# An antibody Fv against integration host factor subunit beta

The target was the beta subunit of integration host factor, a bacterial DNA-bending protein: MTKSELISRLAARFPQLVTKDAELSVKMILDAMAKSLTEGQRIEIRGFGSFDLNYRPPRIGRNPKSGEKVHVPEKYVPHFKAGKEMRERVDYQKD

The starting binder was an antibody Fv: VH: QVQLVQSGAELKKPGSSVKVSCKASGYTFTDHSMNWVKQAPGQGLEWIGRIFAYSGITHYNQDFKDKATLTVDKSTNTAYMELSSLRSEDTAVYYCARNVEWYFADWGQGTLVTVSS VL: DIQMTQSPSTLSASVGDRVTITCKASENVRDYLSWYQQKPGKAPKLLIYGASNLQTGVPSRFSGSGSGTDFTLTISSLQPDDFATYYCGQHRPLTSTFGQGTKVEVK

A model of the two together, with the target as the first chain:
Amino acid sequence: MTKSELISRLAARFPQLVTKDAELSVKMILDAMAKSLTEGQRIEIRGFGSFDLNYRPPRIGRNPKSGEKVHVPEKYVPHFKAGKEMRERVDYQKD
Amino acid sequence: QVQLVQSGAELKKPGSSVKVSCKASGYTFTDHSMNWVKQAPGQGLEWIGRIFAYSGITHYNQDFKDKATLTVDKSTNTAYMELSSLRSEDTAVYYCARNVEWYFADWGQGTLVTVSS
Amino acid sequence: DIQMTQSPSTLSASVGDRVTITCKASENVRDYLSWYQQKPGKAPKLLIYGASNLQTGVPSRFSGSGSGTDFTLTISSLQPDDFATYYCGQHRPLTSTFGQGTKVEVK
């Protein structure tokens, strides 16, 4: 599902929202989540999961085009961890 | 051994600018961010901003985004902080600090900037 | 922005005393909390990272505890070298903030 598909589904589900208002609503939610992560905040969404920053130390990597060694600096990467309810909902082998 | 060596004390007039340097050694300069911290006389520590030495991307404390400009010179392993439009409240000791993971592992010796009319 | 509130602002103590300094974050910072020691005319020095890990060369009388929003620095038996100002700090890719400091001085 793309961002555009999400906007369209929201607008279709709520007739009082014109497409522009649905678009702005989705943008505001995503921007708030992005802002929280860049500020180092954990996002917790009960019944869904959490987003946090994971640390990666500096290392020596390879340029995939040239094969030459490069220093890869320390990094902080977004990580999604599914909550219990979400894990159960996608567990298609559960009785 | 990590060392951060800062430029010497500065005496400045109001309205002028100053550029403080922080020369790094003992680690790969581009692996970590360099941070700047203000300490006014008798006051606590106030974070000014950071620069990621690899990319040159900066992040500023909102209180300093119109005051401070952070740069690096990768060829000399040196970080710079420029303070513009100096006022008396800019009188402080300014530290550079190397960030490792989630902490400031190493600090420069500090640079006293005095702004007097 | 994350606000860091230390208490007390000033603490009078004697050699041998147990000293406790607290730091409260306005938001959950997990265990990504550091403690710094600063003596007059000197740069701050890292004491503790990750809320409870002693930096190399820091005496074992220093300890840190806490997670989330409430953190504590403890000096189990104060020594003459420990009279200084202590700061808590949190450091994220976007921002860093410090507590206002706690001066530990001779009673």
């Amino acid at each position: 599902m793309t961002k555009s598909e999400l906007i369209s589904r929201l607008a279709a589900r709520f007739p009082q929202l014109v497409t522009k208002d649905a678009e702005l609503s989705v943008k505001m939610i995503l921007d708030a989540m992005a802002k929280s992560l860049t500020e180092g905040q954990r996002i917790e969404i009960r019944g869904f999961g959490s987003f946090d920053l994971n640390y990666r130390p500096p290392r020596i990597g390879r340029n995939p085009k040239s094969g030459e060694k490069v220093h890869v600096p320390e990094k902080y990467v977004p990580h999604f961890k599914a909550g219990k309810e979400m894990r159960e909902r996608v567990d298609y082998q559960k009785d | 051994q990590v060392q951060l060596v800062q430029s010497g004390a500065e005496l400045k007039k109001p309205g002028s600018s100053v550029k403080v340097s922080c020369k790094a050694s003992g680690y790969t300069f581009t692996d970590h961010s360099m941070n700047w911290v203000k300490q006014a006389p008798g006051q606590g520590l106030e974070w000014i901003g950071r620069i990621f030495a690899y990319s040159g991307i900066t992040h500023y404390n909102q209180d300093f985004k119109d005051k401070a400009t952070l740069t690096v010179d990768k060829s000399t392993n040196t970080a710079y902080m420029e303070l513009s439009s100096l006022r008396s409240e800019d009188t402080a000791v300014y530290y550079c600090a190397r960030n490792v993971e989630w902490y400031f592992a190493d600090w420069g010796q500090g640079t006293l900037v005095t702004v007097s009319s | 922005d994350i606000q860091m509130t230390q208490s007390p602002s000033t603490l009078s103590a004697s050699v041998g005393d147990r000293v406790t300094i607290t730091c409260k974050a306005s938001e959950n910072v997990r265990d990504y909390l550091s403690w710094y020691q600063q003596k007059p005319g000197k740069a701050p020095k890292l004491l503790i990272y990750g809320a409870s890990n002693l930096q190399t060369g820091v005496p074992s009388r220093f300890s840190g505890s806490g997670s989330g929003t409430d953190f504590t620095l403890t000096i189990s038996s104060l020594q003459p070298d420990d009279f200084a100002t202590y700061y808590c700090g949190q450091h994220r890719p976007l921002t860093s903030t410090f507590g206002q400091g706690t001066k530990v001085e001779v009673k």

The site on the target comprised helical Lys35, Thr38 and Glu39; strand residues Leu53, Tyr55, His71, Val72 and Tyr76; and loop residues Gly40, Gln41, Pro57, Pro58, Pro73 and Glu74.

Nothing was tested at the bench: all structures and binding effects were computed. Each candidate was made from, and compared with, the best design so far, called the reference. Binder residues are labelled heavy or light and numbered sequentially along each chain, not by an antibody scheme.

## The CDR3 loops

Candidate 1 combined heavy Trp102→Arg with light Arg30→Glu, Arg92→Lys and Leu94→Ile. On the target, the tryptophan had packed against Leu53, Tyr55 and Tyr76, the first arginine had paired with Asp52, the second had met Glu39 and Gly40, and the leucine had touched Thr38 and Glu39. The calculation disfavored the set. No reliable pose emerged, though placing an acid beside target Asp52 was one plausible cost.

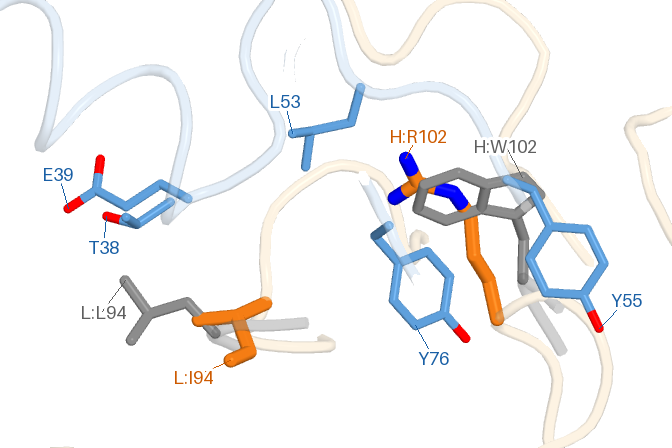
Light Leu94→Ile and heavy Trp102→Arg overlaid on the reference pose near target Thr38, Leu53 and Tyr55, with old side chains gray, new ones orange and target residues blue. These views use one predicted model apiece and draw its polar contacts as dashes; the text counts only contacts that most of the models share.

Candidate 2 carried heavy Asn99→His and Trp102→His with light Arg92→Val and Pro93→Gly. The asparagine had hydrogen-bonded to target Tyr76 and the proline had rested on Leu53 and Tyr76; the other two sat as before. The calculation strongly favored it, and it became the reference.

Both histidines packed against target Tyr55, and heavy His99 also bonded to Glu74. Light Gly93 made a backbone hydrogen bond to target Tyr76, while light Val92 only grazed the surface. Target Glu74 lost heavy His32 and Glu101 as partners but gained hydrogen bonds from heavy Ser33 and a salt bridge from heavy Arg50. Better pairing of this carboxylate may explain the gain, though no single mutation could be credited.

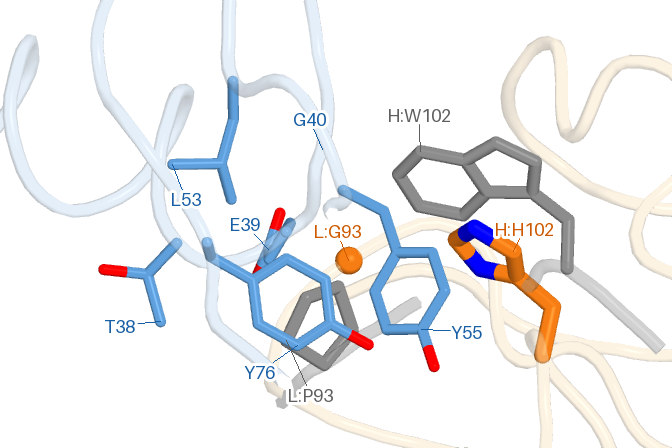
Light Pro93→Gly and heavy Trp102→His beside target Leu53, Tyr55 and Tyr76.

## Around target His71 and Glu74

Candidate 3 introduced heavy Thr28→Asp, Asp31→Asn and Ser33→Asp with light Thr95→Ser. Heavy Thr28 had touched target His71, heavy Asp31 had packed on Pro58 and bonded to His71 and the Glu74 backbone, and heavy Ser33 had held Glu74. Light Thr95 had skimmed target Thr38 and Glu39. Predicted binding fell sharply. The complex could not be placed confidently; repulsion between the new heavy Asp33 and target Glu74 may have contributed.

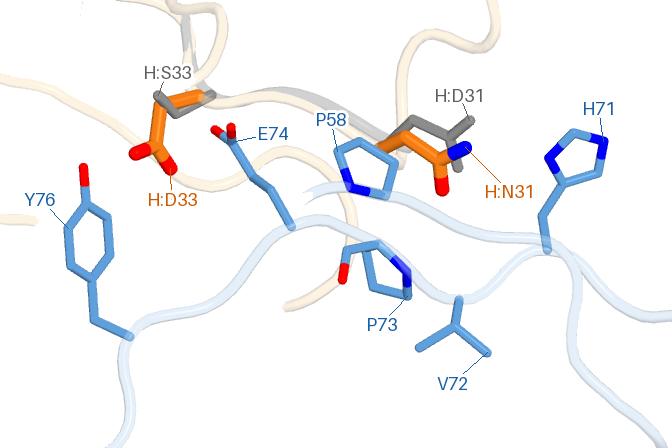
Heavy Asp31→Asn and Ser33→Asp overlaid on the reference pose near target Pro58, His71 and Glu74.

Candidate 4 made only heavy Asp31→Phe, replacing the hydrogen-bond partner of target His71. It was strongly disfavored by the calculation. The ring packed against target Pro58, His71 and Val72 and the backbone bond to Glu74 survived, but the His71 bond vanished. Heavy Arg50 also lost target Tyr76, and heavy Glu101 lost Pro57. Added hydrophobic contact apparently could not repay these losses.

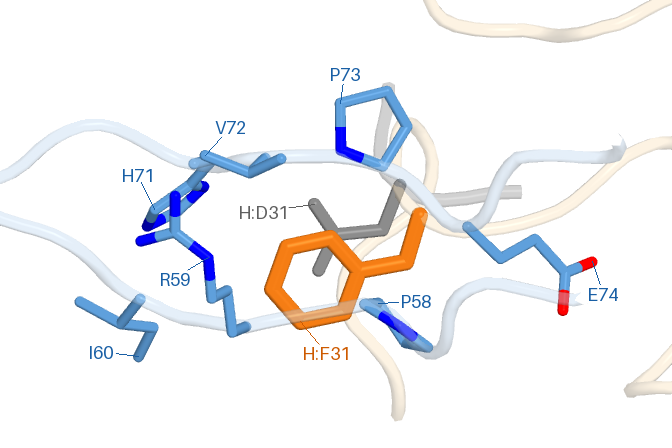
Heavy Asp31→Phe among target Pro58, His71, Val72 and Glu74.

In candidate 5, heavy Phe52→Lys replaced a ring lying against target Glu74 and Tyr76. This was predicted to diminish binding. The lysine found no steady partner, the pose shifted, and target Glu74 traded heavy Ser33 and Arg50 for heavy His32 and Glu101, much as in the starting design. The ring probably supported the newer arrangement in a way a flexible cation could not.

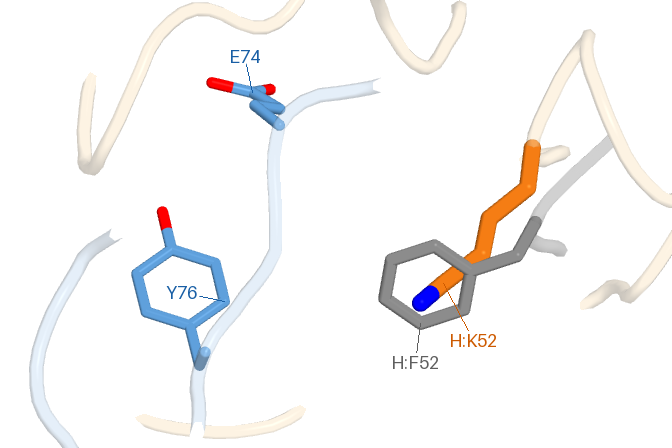
Heavy Phe52→Lys beside target Glu74 and Tyr76.

Candidate 6 joined heavy Asp31→His and His102→Ile to light Asn28→Tyr and Thr95→Ser. In that order, the old residues had bonded to target His71, packed on Tyr55, bonded through the backbone to Gln41, and brushed Thr38 and Glu39. The calculation weighed heavily against it. Without a dependable pose, the cause remained unclear.

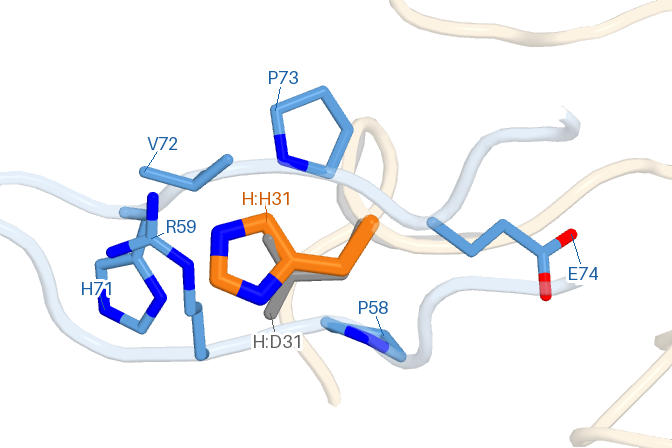
Heavy Asp31→His overlaid on the reference pose near target Pro58, His71 and Glu74.

Candidate 7, heavy Ser33→Thr, added a methyl group to a residue whose backbone and side chain both bonded to target Glu74. It was predicted to diminish binding greatly. Those bonds persisted, but heavy Arg50 lost both its Glu74 salt bridge and its hold on target Tyr76, and light Glu27 came close to the like-charged target Glu39. The branch may have crowded the network: a mutation can keep its own contacts while disturbing others.

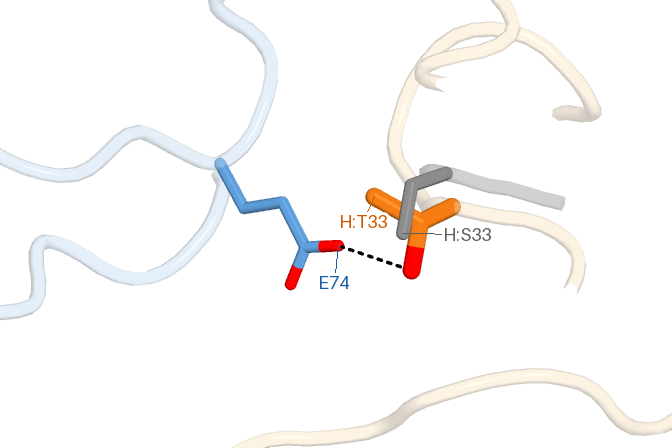
Heavy Ser33→Thr beside target Glu74.

Candidate 8, heavy Thr28→Gln, lengthened a side chain resting on target His71. The calculation was essentially indifferent, so the reference stayed. Glutamine made the same contact, suggesting some latitude here.

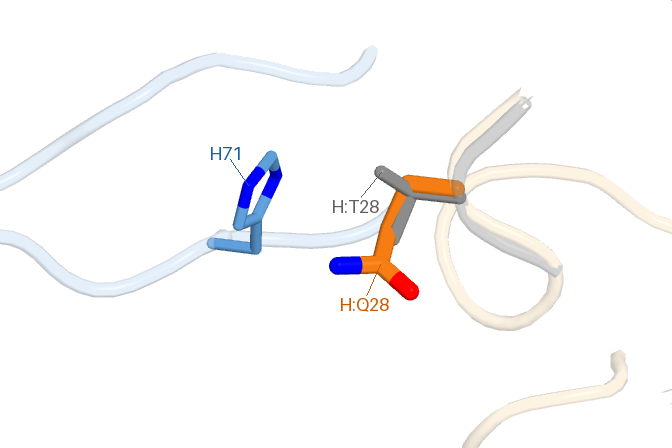
Heavy Thr28→Gln beside target His71.

## Heavy-chain loops and light CDR3

Candidate 9 brought together heavy Thr30→Tyr and Ser33→Asn and light Val92→Ile and Gly93→Ser. The threonine had grazed target Pro73 and the valine Glu39 through Gln41, while the serine had bonded to Glu74 and the glycine to Tyr76. It was strongly disfavored by the calculation. No trustworthy pose was found; all the replacements were larger, so crowding was one possibility.

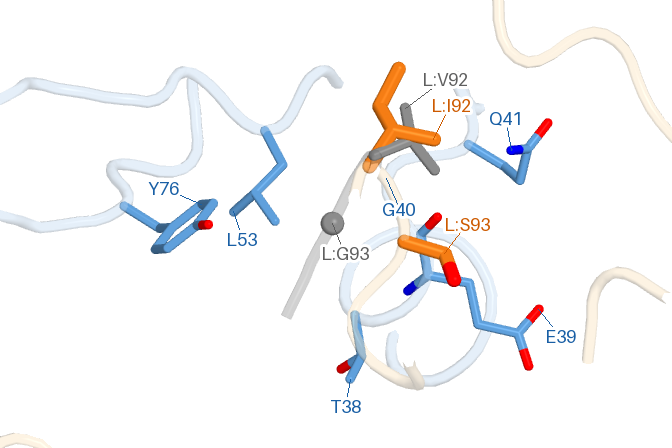
Light Gly93→Ser and Val92→Ile overlaid on the reference pose near target Glu39, Gly40 and Tyr76.

Candidate 10 comprised heavy Asp31→Asn and Arg50→Lys with light Leu94→Ile and Thr95→Ile. The aspartate had bonded to target His71 and the arginine to Glu74 and Tyr76. The leucine had packed on Thr38, Leu53 and Tyr76, with a backbone bond to Thr38, which the threonine scarcely reached. The combination was predicted to diminish binding.

Light Ile94 preserved the leucine's contacts, and light Ile95 gained packing and a backbone bond with target Thr38. However, heavy Asn31 lost the His71 bond, and heavy Lys50 lost the salt bridge and hardly met Tyr76. These polar losses probably outweighed the gain.

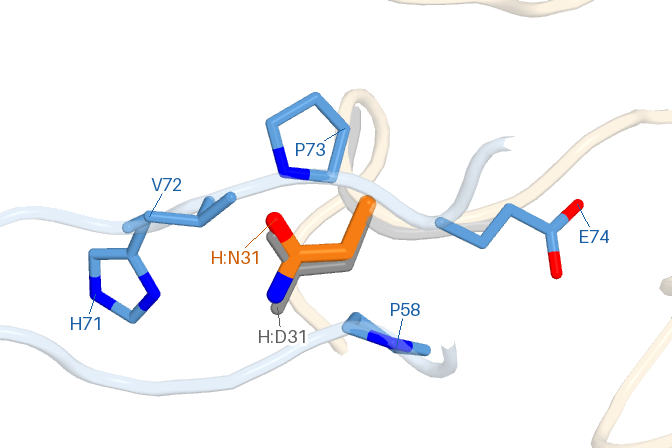
Heavy Asp31→Asn beside target Pro58, His71 and Glu74.

Candidate 11, heavy Glu101→Ser, shortened a residue that had packed on target Tyr55 and Pro57 and bonded to Tyr55 through its backbone. Predicted binding was about unchanged, and the mutation was not kept. Serine retained only the backbone bond, suggesting that the packing had added little.

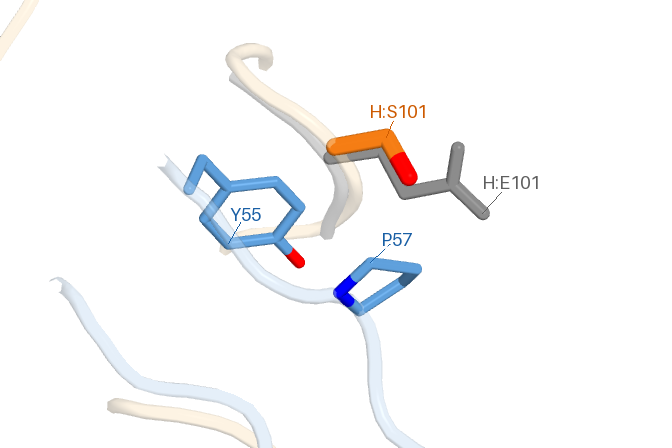
Heavy Glu101→Ser beside target Tyr55 and Pro57.

Candidate 12 made heavy Thr30→Asp, Asp31→Asn, Ser33→Lys and Glu101→Leu, at positions that had met target Pro73, His71, Glu74 and Tyr55, respectively. A large loss of binding was predicted. The pose was too uncertain to interpret, although lysine might have crowded heavy position 33, as threonine seemingly had.

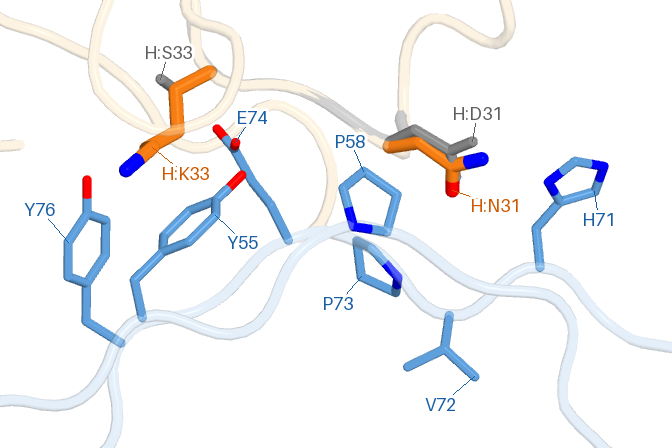
Heavy Asp31→Asn and Ser33→Lys overlaid on the reference pose near target His71, Glu74 and Tyr76.

## The light chain and target Thr38 to Gln41

Candidate 13, light Glu27→Lys, reversed the charge of a residue in faint contact with target Gln41. It was predicted to boost binding and became the reference. The lysine formed a salt bridge with target Glu39 and packed against Gln41, while heavy Asp31 gained packing on His71. Offering a cation to the target's acid was the likely benefit.

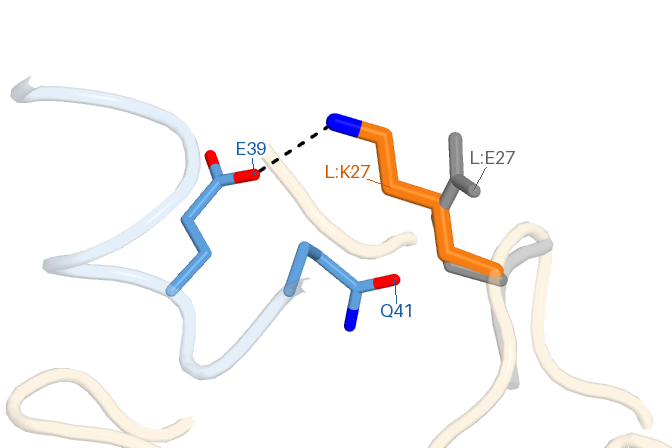
Light Glu27→Lys beside target Glu39 and Gln41.

Candidate 14 combined heavy Thr28→Ile and Tyr54→Asn with light Gly93→Ser and Leu94→Phe. The heavy residues had touched target His71 and Pro73. The glycine now lay loosely near target Thr38 through Gly40, Leu53 and Tyr76, and the leucine packed on Thr38, Leu53 and Tyr76. The calculation strongly disfavored this set.

Both heavy replacements kept their contacts, and light Ser93 met target Glu39, but light Phe94 retained only Thr38. Heavy Asp31 lost target His71, and heavy Ser33 lost its backbone bond to Glu74. Extra bulk in light CDR3 may have unsettled the wider interface.

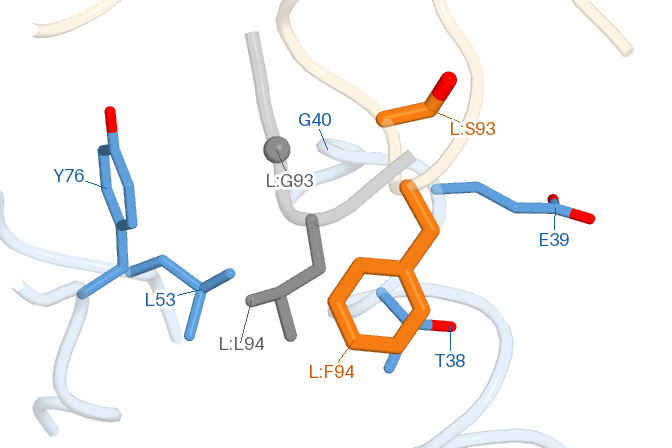
Light Leu94→Phe and Gly93→Ser among target Thr38, Glu39, Leu53 and Tyr76.

Candidate 15 changed that loosely contacting glycine alone, through light Gly93→Asn. Binding was predicted to drop steeply. Asparagine packed on target Gly40 and Leu53 and made a backbone bond to Tyr76, and light Arg30 paired with target Asp52. Yet light Lys27, light Asn28 and heavy Glu101 lost their bonds to target Glu39, Gln41 and Tyr55, respectively. Glycine's small size or backbone freedom probably let those contacts form together.

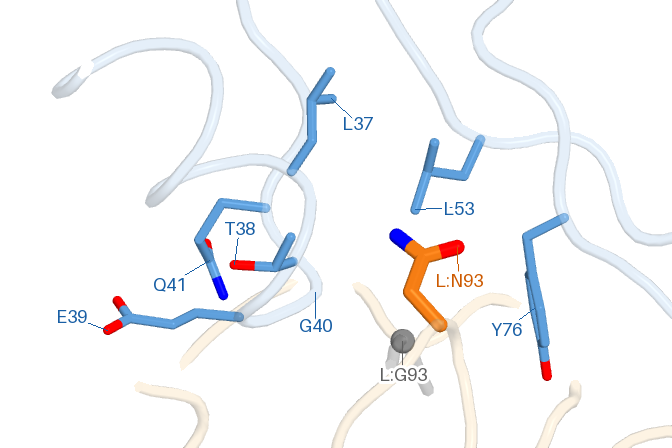
Light Gly93→Asn among target Gly40, Leu53 and Tyr76.

Candidate 16 carried heavy Thr30→Asp with light Asn53→Ser, Val92→Lys and Gly93→Leu. The asparagine had lacked a steady target contact, and the others had only brushed the surface. It was heavily disfavored by the calculation. No confident placement resulted, though losing the glycine was again a suspect.

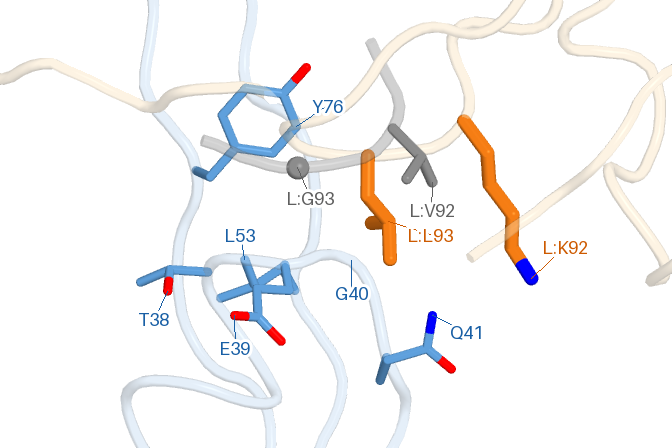
Light Gly93→Leu and Val92→Lys near target Glu39, Gly40, Leu53 and Tyr76.

## Across both chains

Candidate 17 introduced heavy Asp31→Ser and Ser33→Arg with light Asn28→Asp and Leu94→Val. The old residues had engaged target His71, Glu74, Gln41 and the Thr38–Leu53–Tyr76 patch, respectively. The set was predicted to diminish binding greatly.

In a shifted pose, heavy Arg33 paired with target Glu74 and packed on Tyr76, while heavy Arg50 lost both, so one salt bridge seemingly just displaced another. Light Asp28 kept its backbone bond, but heavy Ser31 lost target His71, and light Val94 kept only packing on Thr38.

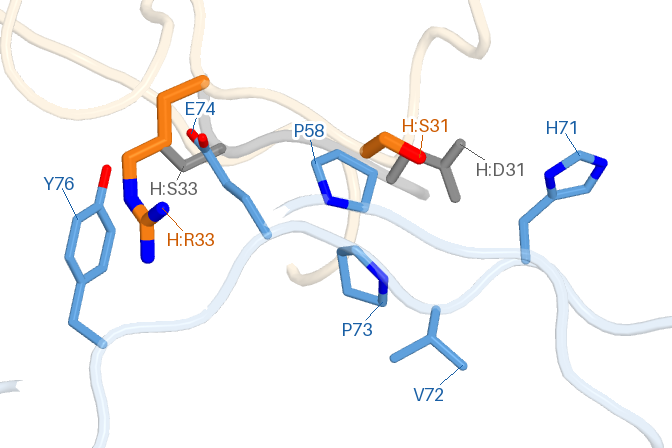
Heavy Asp31→Ser and Ser33→Arg near target His71, Glu74 and Tyr76.

Candidate 18 made heavy Thr30→Asp, His99→Gln and Glu101→Arg with light Thr95→Pro. The histidine had engaged target Tyr55 and Glu74, the glutamate Tyr55 and Pro57, and both threonines had made only glancing contact. The calculation disfavored it by a wide margin. With no reliable pose, contacts could not explain why.

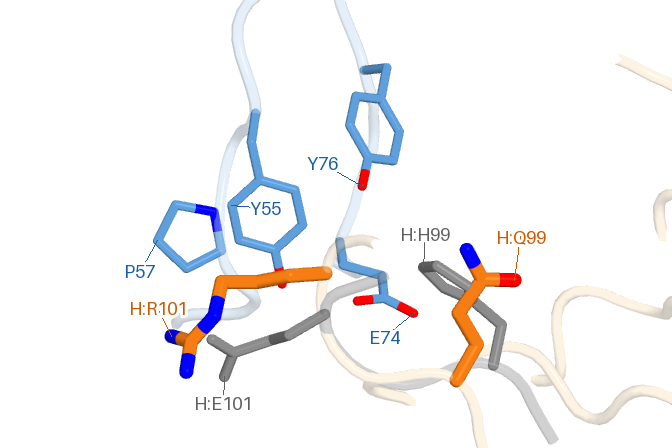
Heavy Glu101→Arg and His99→Gln overlaid on the reference pose near target Tyr55, Pro57 and Glu74.

## What the target wanted

Candidate 13 was the best design overall, carrying heavy Asn99→His and Trp102→His and light Glu27→Lys, Arg92→Val and Pro93→Gly. The calculation favored it strongly over the start, with moderate confidence in its interface.

Its sequence was: VH: QVQLVQSGAELKKPGSSVKVSCKASGYTFTDHSMNWVKQAPGQGLEWIGRIFAYSGITHYNQDFKDKATLTVDKSTNTAYMELSSLRSEDTAVYYCARHVEHYFADWGQGTLVTVSS VL: DIQMTQSPSTLSASVGDRVTITCKASKNVRDYLSWYQQKPGKAPKLLIYGASNLQTGVPSRFSGSGSGTDFTLTISSLQPDDFATYYCGQHVGLTSTFGQGTKVEVK

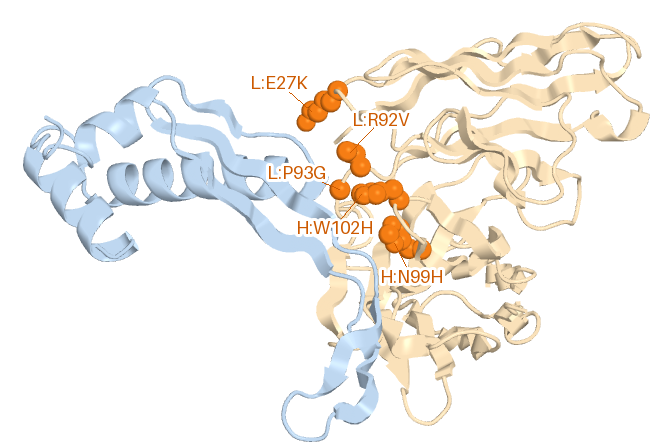
The whole final complex, with the target pale blue, the binder pale orange and side chains that differ from the start as orange spheres.

The predictions favored a network around target Glu74 and Tyr76: a small serine at heavy 33, arginine at heavy 50 and an aromatic ring at heavy 52. They favored aspartate at heavy 31 for target His71. Histidines at heavy 99 and 102 suited target Tyr55, though they were introduced only as part of a group. On the light chain, the predictions favored lysine at 27 opposite target Glu39, glycine at 93, and a leucine-sized aliphatic residue at 94 spanning target Thr38, Leu53 and Tyr76.

Heavy 28 tolerated glutamine, and heavy 101 serine. The predictions argued against enlarging heavy 33 or light 93, replacing heavy Asp31 or Phe52, and gaining local contacts at the expense of the surrounding polar network.